# Antibody changes at the surface of a phage head closure protein

The target is a phage head closure protein from Clostridium.

Target sequence: MKYEIGQFRTTIHIFKKKMITNSMGIQVAKYEKIYSIKAGLITSSIREKEVTLANSNKELTLIKLACRNKEDVTDKDYIFFNDKAYNIRNIQREFNNPCMELLCEEVVE

Starting antibody Fv, numbered sequentially along each chain: VH: QVQLVQSGAEVKKPGASVKVSCKAFGYTFTHYYIHWVRQAPGQGLEWVGWININSGETNYAQKFQGRVTMTRDTSISTAYMELSRLRSDDTAVYYCARARVPLQNLDIWGQGTMVTVSS VL: DIQMTQSPSSVSASVGDRVTIACRASESNGEYLNWYQQRPGKAPQLLIYADDILRSGVPSRFSGSGSGTDFTLTINSLQPEDFATYYCQQSYDDRSTFGGGTKLEIK

Predicted starting complex, target first:
């Protein structure tokens, strides 16, 4: 996974879900933005119907992104890319590689 | 085209009820929330409440508790807001807007429905 | 509930000016702030979300900043199409609140 400088043109935002206690004493989810970094779209599957994993009108959009490695990013974190939210389903990291690859699935619900 | 199309203008007398519809096009209706926001003539935006289209769960601004009911019909991709016991200060344009999870920002808005309450 | 206070309530400016609009929350709860633009006779449109993220297609002359209770929207090099009313909005306990709005008028 070696990338050229010009490949990382789009800003993505990475959020962690945290559980906090609200003013009524109830636990609720809060999303904390932990990174805003440049990323490259590895696959051209941003078009929903061309995701290679599915051919159904009800299927989720899948994308793969490359960006600089952030060790504290996990598959429980969320990505905002091009005004859409995505779950991180898989993170690929290699030794001696300053980048990570994120397999992302569009958030619905 | 992702869009929300609302029902037409309404004129009501004090004490009546109004039900505004909001039909969704171009996306999976059950995957989002619908918020209702109103705007009195010459005034700012006022949040009325939201409905989770998938579950039917609702949350209303305190000011509207007991007077507003939000519902949906998923078979026709339509959300509704009903406001009862109308009074003259309920005169406003009522907007529906789609909320994107997880941050609940309002990314698509309907065109608005003018509701006029007068004797 | 949180109260959102916008200032100024209106501002007159010329094309090319830099304009700053403030929004203050009555409490800090770590919630993100959104900005909306409403042109006369039109529905509001999302401009900025999560404090400082520009919606796709929004010109780079717009920026958001701030944290806690104090937030700002800045327009660098004002253009004729920027004459509108701007609203901030924040959620608390799954309820939402809008600021009172700031009307931007041409000088």

Nothing here is measured; all structures and outcomes are computed predictions.

## The heavy-chain loops and light-chain CDR-L2

Problem: Might the heavy-chain N52->R + light-chain S56->N mutant be expected to bind more poorly than the starting design?

Solution: No; it is predicted to bind better and becomes the reference, the design on which later mutants are built and judged. Heavy-chain N52 only grazes target E109, whereas the longer, positive arginine lies against it and forms a salt bridge. Light-chain N56 keeps a backbone hydrogen bond to target D83 and adds a hydrogen bond to target N82. Either change could account for the gain.

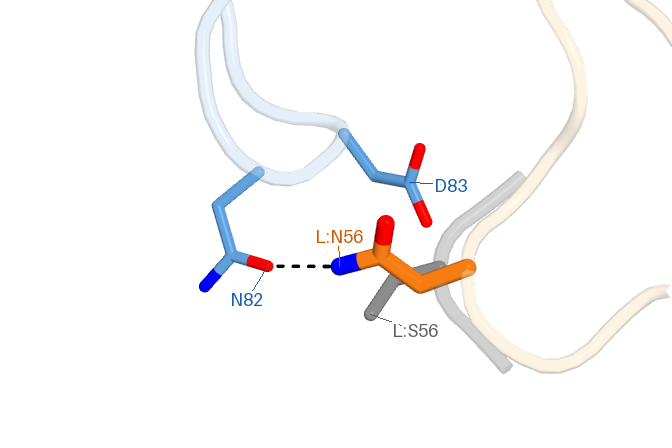
Light-chain S56->N beside target N82 and D83, with the old side chain gray, the new one orange and target residues blue. Here and below, any dashes link polar atoms that lie close in one sampled model; the description keeps to bonds found in a majority of the models.

Problem: Should heavy-chain L103->R + light-chain D93->N be considered a gain-of-binding mutant?

Solution: No, predicted binding falls sharply. In the reference, heavy-chain L103 in CDR-H3 rests against target Y31 and F80, while light-chain D93 hardly reaches target V28. The mutant cannot be placed reliably on the target. Putting a charge on an aromatic patch is a plausible cause.

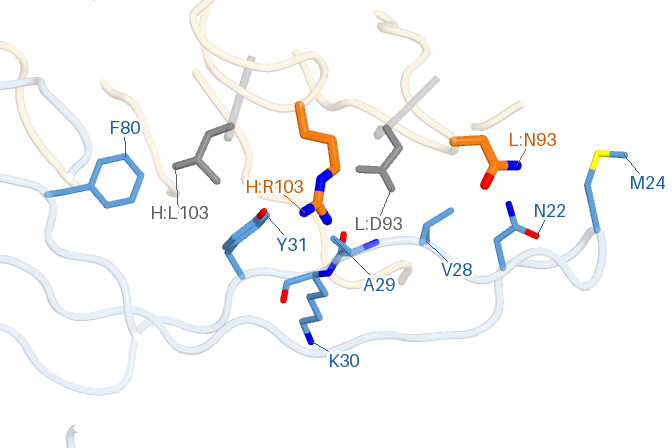
Heavy-chain L103->R + light-chain D93->N, overlaid on the reference pose near target V28, Y31 and F80.

Problem: Should heavy-chain N54->K + heavy-chain V101->I be avoided?

Solution: No, the pair boosts predicted binding and is carried forward. Heavy-chain N54 in CDR-H2 scarcely meets target E109; lysine packs against it and hydrogen-bonds to its backbone, despite the like charge of nearby target K58. Heavy-chain I101 covers target V107, V108 and E109 as valine does, perhaps more snugly with its extra carbon.

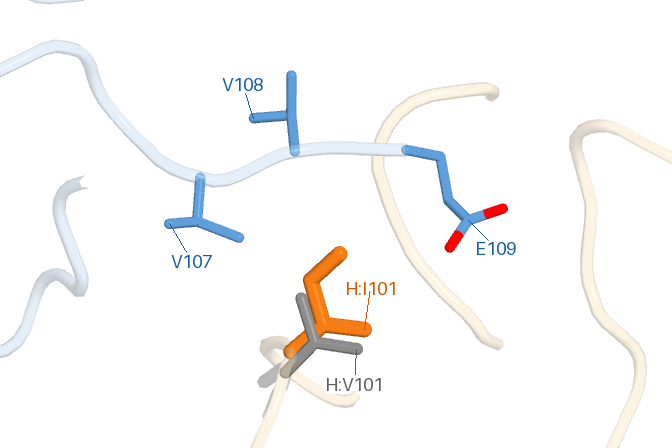
Heavy-chain V101->I beside target V107, V108 and E109.

Problem: Does heavy-chain R52->N + light-chain N56->S improve, impair or maintain binding?

Solution: It is predicted to impair binding severely. Restoring both starting residues removes the arginine that pairs with target E109 and the asparagine that bonds to target N82, and no dependable binding arrangement emerges. This mutant alone cannot show which matters more.

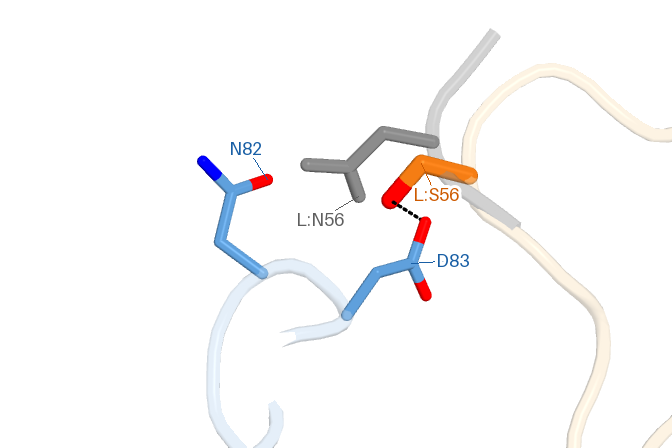
Light-chain N56->S beside target N82 and D83.

## CDR-H3 and the neighboring light-chain loops

Problem: Might heavy-chain L103->W + light-chain R55->N be expected to weaken binding?

Solution: Yes, much poorer binding is expected. Heavy-chain L103 sits on target Y31 and F80, whereas light-chain R55 only brushes target D83. The mutant has no trustworthy modelled position. Tryptophan is hydrophobic but may be too bulky for the leucine's place, though the light-chain change could also contribute.

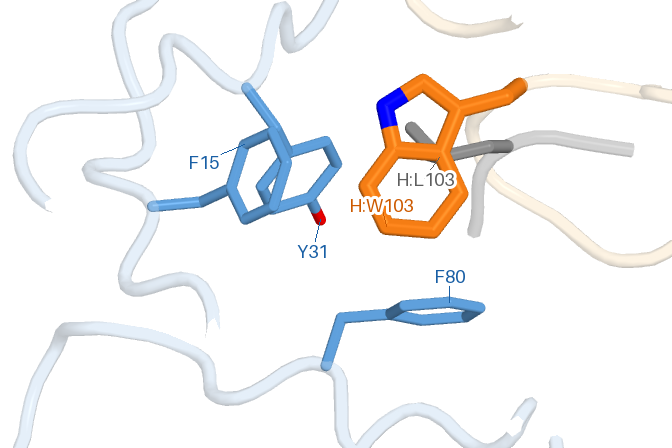
Heavy-chain L103->W near target F15, Y31 and F80.

Problem: Should heavy-chain I101->Y + light-chain G30->S be considered a gain-of-binding mutant?

Solution: No, a large loss is predicted. Tyrosine hydrogen-bonds to target Y31 and still meets E109, but gives up isoleucine's packing with target V107 and V108. Heavy-chain R52 and K54 also lose contacts with target E109, suggesting that the ring disturbs the surrounding fit. Light-chain S30 leans on target K30, which glycine hardly reaches.

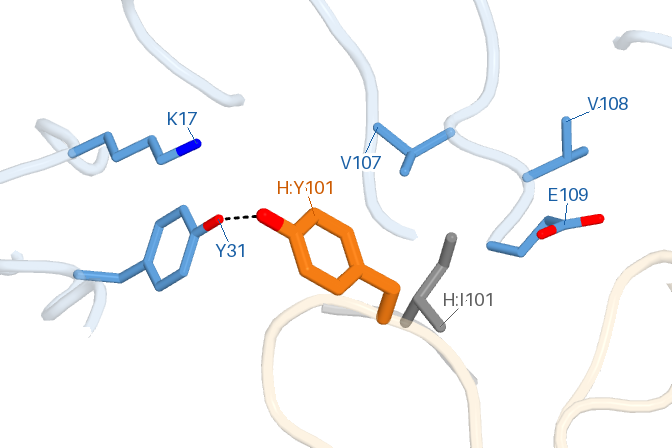
Heavy-chain I101->Y among target Y31, V107, V108 and E109.

Problem: Should heavy-chain R100->Y be avoided?

Solution: Yes, predicted binding drops. The arginine bonds to the backbone of target D83, touches K84 and forms a salt bridge with E106. Tyrosine instead lies along target K84 and A85, bonding to the latter's backbone. Heavy-chain H31, Y33 and K54 all lose contacts with target E109, so the cost may lie partly away from the change itself.

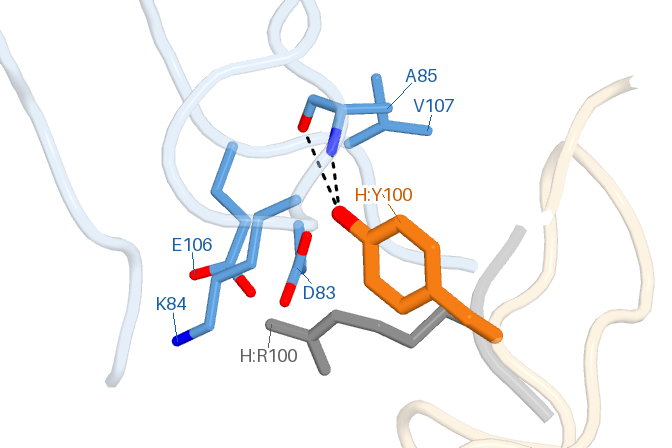
Heavy-chain R100->Y near target D83, K84, A85 and E106.

## The light-chain face

Problem: Does light-chain D52->Y + light-chain Y92->V improve, impair or maintain binding?

Solution: It is expected to impair binding greatly. Light-chain D52 forms a salt bridge with target K33, while light-chain Y92 has no consistent partner in the reference. The mutant's placement is uncertain. Losing the charge pair is a reasonable explanation, although Y92 might also support its own loop.

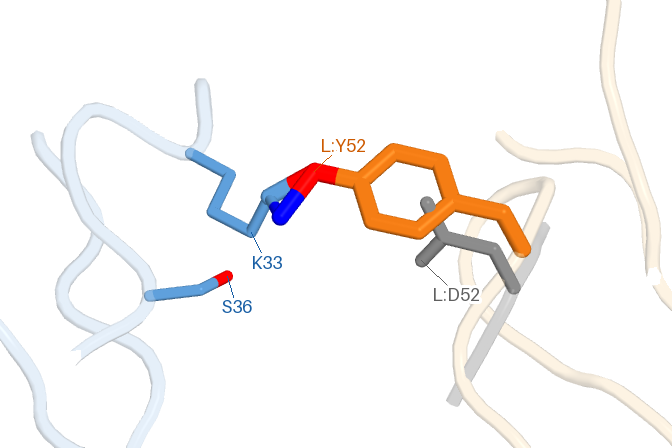
Light-chain D52->Y beside target K33 and S36.

Problem: Might light-chain N29->I + light-chain N56->S be expected to weaken binding?

Solution: No; better binding is predicted, and this mutant becomes the reference. Light-chain N29 touches target N22, but isoleucine finds no lasting contact. Serine, like asparagine, bonds to target N82 and D83, with a further hydrogen bond replacing packing against D83. Light-chain E31 now engages target K33 and heavy-chain L103 reaches target F15, hinting at a shifted fit, though some E109 contacts lapse. Since serine is acceptable here, its earlier pairing with heavy-chain R52->N probably suffers from losing the arginine.

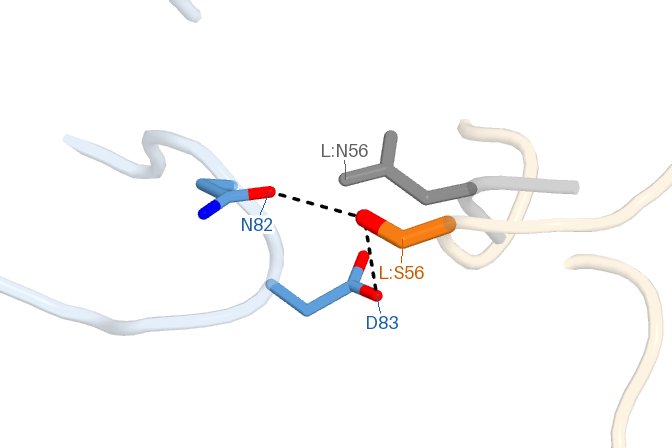
Light-chain N56->S next to target N82 and D83.

Problem: Should light-chain I53->H + light-chain R55->K be considered a gain-of-binding mutant?

Solution: No, it loses much of its predicted binding. Light-chain I53 lies against target H13 and F15. Histidine keeps both, adding a hydrogen bond to H13 and contact with target K33. Either residue at light-chain 55 merely skims target D83, while light-chain S56 loses hydrogen bonds to target N82 and D83. A polar ring may suit this patch poorly, but the contacts do not explain so large a drop.

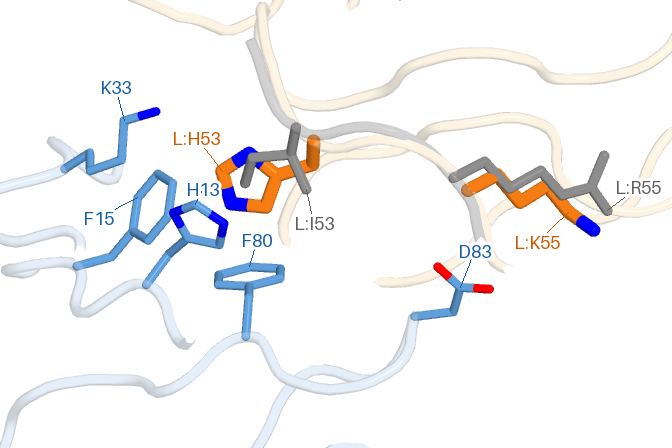
Light-chain I53->H + light-chain R55->K near target H13, F15, K33 and D83.

Problem: Should light-chain Y49->N + light-chain S56->R be avoided?

Solution: Yes, computed binding drops steeply. Light-chain Y49, a framework residue, and S56 both hydrogen-bond to target D83. The shorter asparagine makes no stable contact, and arginine hardly reaches D83 despite its opposite charge. Complementary charge apparently helps little without suitable geometry.

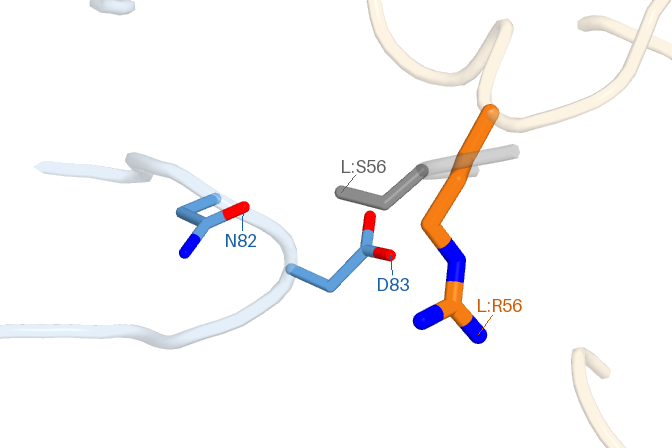
Light-chain S56->R beside target N82 and D83.

## Both chains around the target's aromatic patch and acidic residues

Problem: Does heavy-chain L103->F + light-chain Y32->H improve, impair or maintain binding?

Solution: Strong impairment is predicted. Phenylalanine keeps leucine's contacts with target F15, Y31 and F80, and histidine keeps tyrosine's with target K30 and Y31, so local contacts do not explain the result. Hydrogen bonds to the target backbone at K33, D83 and E109 disappear elsewhere, possibly because the new shapes alter how the antibody sits.

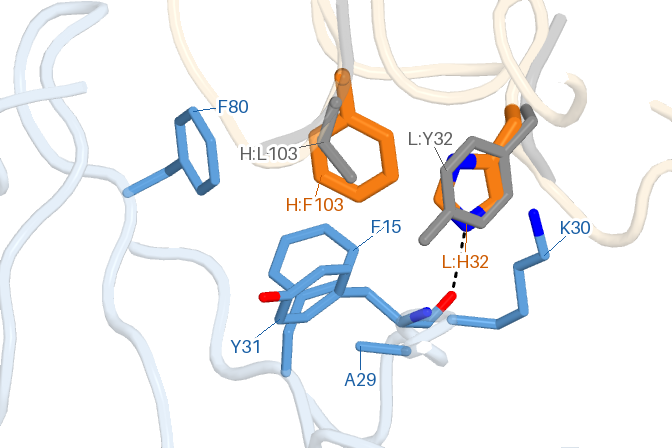
Heavy-chain L103->F + light-chain Y32->H near target F15, K30, Y31 and F80.

Problem: Might the heavy-chain R100->S mutant be expected to bind more poorly?

Solution: No; it is predicted to bind better and becomes the reference. Serine gives up arginine's packing and hydrogen bond with target D83 and holds no target residue consistently. However, heavy-chain H31 regains a backbone hydrogen bond with target E109, and heavy-chain Y33 rests against E109 again. A small residue may let these contacts settle, which fits their loss with bulky tyrosine here.

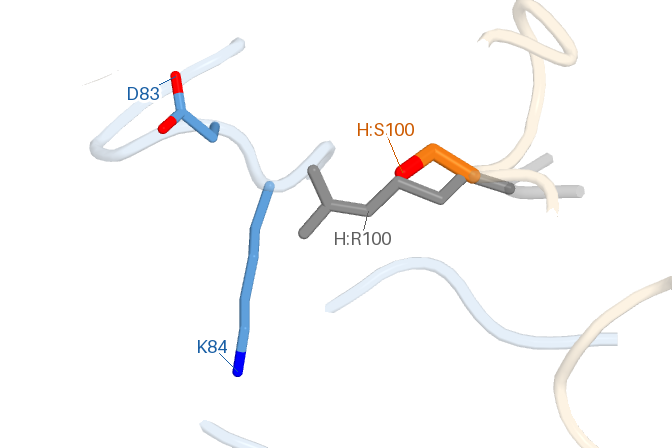
Heavy-chain R100->S beside target D83 and K84.

Problem: Should heavy-chain I101->R + light-chain Y49->K be considered a gain-of-binding mutant?

Solution: No, modelled binding is far weaker. Arginine only brushes target V107, V108 and E109, where isoleucine packs. Lysine keeps tyrosine's contact with target F80 and trades its hydrogen bond to D83 for a salt bridge. As with heavy-chain I101->Y, lost packing against the target's valines is a likely contributor, though neither change is tested alone.

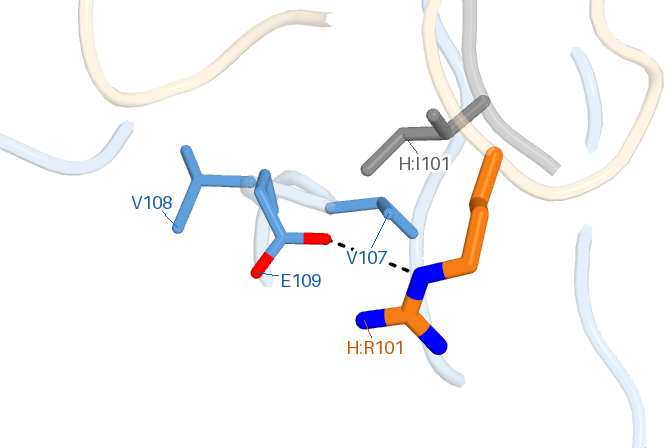
Heavy-chain I101->R beside target V107, V108 and E109.

Problem: Should heavy-chain T30->Q + light-chain S56->Y be avoided?

Solution: Not necessarily; the predicted effect is about neutral, and the reference stays. Heavy-chain position 30 remains at the fringe, grazing target E109 either way. Light-chain Y56 loses serine's side-chain hydrogen bond to target D83 but keeps the backbone one, which may be enough.

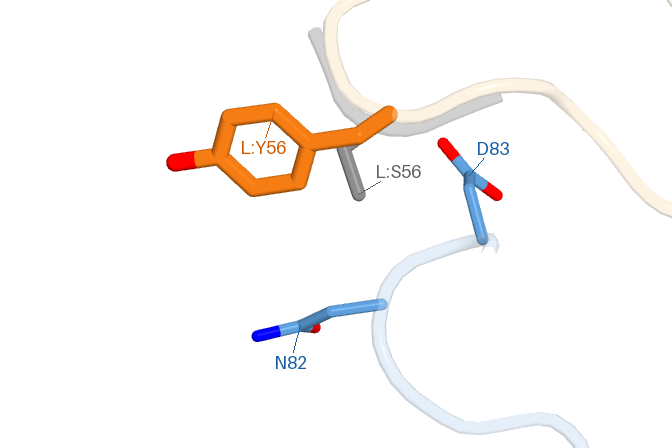
Light-chain S56->Y beside target N82 and D83.

Problem: Does heavy-chain L103->M + light-chain S56->Y improve, impair or maintain binding?

Solution: It is predicted to impair binding. Leucine spans target F15, Y31 and F80, whereas methionine holds only F80. Light-chain Y56 again keeps just its backbone bond to target D83. Because that change also appears in the neutral mutant, replacing branched leucine with flexible methionine is the likelier cause.

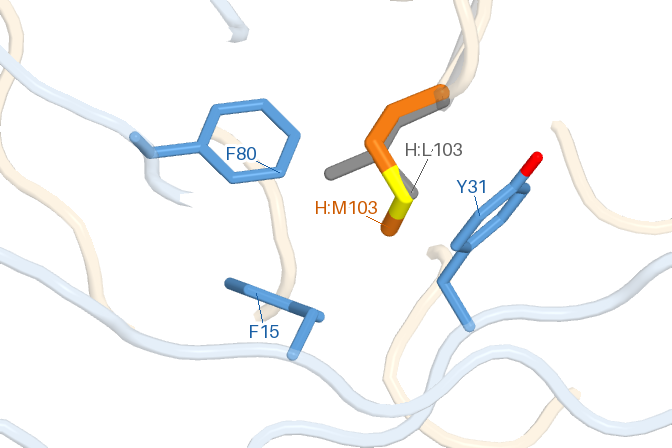
Heavy-chain L103->M near target F15, Y31 and F80.

## The whole interface

The best design carries heavy-chain N52->R + N54->K + R100->S + V101->I and light-chain N29->I, with light-chain position 56 back at serine. It is predicted to bind far better than the start, and its interface is modelled with confidence.

Final sequence: VH: QVQLVQSGAEVKKPGASVKVSCKAFGYTFTHYYIHWVRQAPGQGLEWVGWIRIKSGETNYAQKFQGRVTMTRDTSISTAYMELSRLRSDDTAVYYCARASIPLQNLDIWGQGTMVTVSS VL: DIQMTQSPSSVSASVGDRVTIACRASESIGEYLNWYQQRPGKAPQLLIYADDILRSGVPSRFSGSGSGTDFTLTINSLQPEDFATYYCQQSYDDRSTFGGGTKLEIK

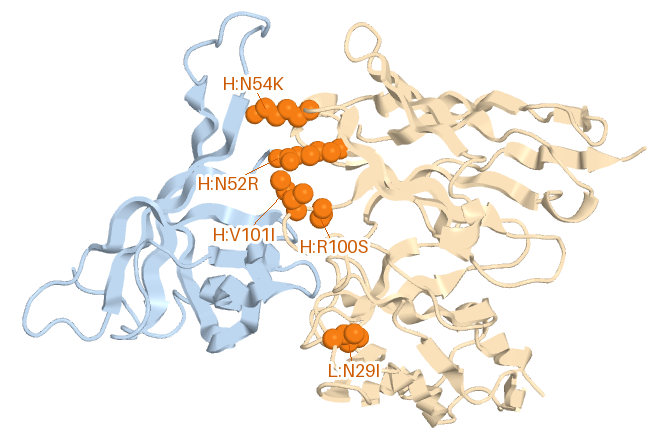
The whole final complex, with the target pale blue, the antibody pale orange and side chains that differ from the start as orange spheres.

The predictions favor a heavy chain that grips target V107, V108 and E109. Long, positive side chains at heavy-chain 52 and 54 engage E109, supported by heavy-chain H31 and Y33, while a branched aliphatic residue at 101 covers the valines. At heavy-chain 100, small serine is preferred to arginine or tyrosine. The target's aromatic patch of F15, Y31 and F80 suits the compact, nonpolar heavy-chain P102 and L103.

On the light chain, they favor an acid at 52 for target K33, isoleucine at 53 for target H13 and F15, tyrosine at 32 for target K30 and Y31, and tyrosine at 49 for target F80 and D83. Light-chain 56 seems more tolerant, provided its backbone still bonds to target D83.

The predictions argue against charged or aromatic residues at heavy-chain 101 and 103, methionine at 103, and removing the charge partners of target E109 and K33. Most of these preferences come from paired changes, so each position's share remains an inference.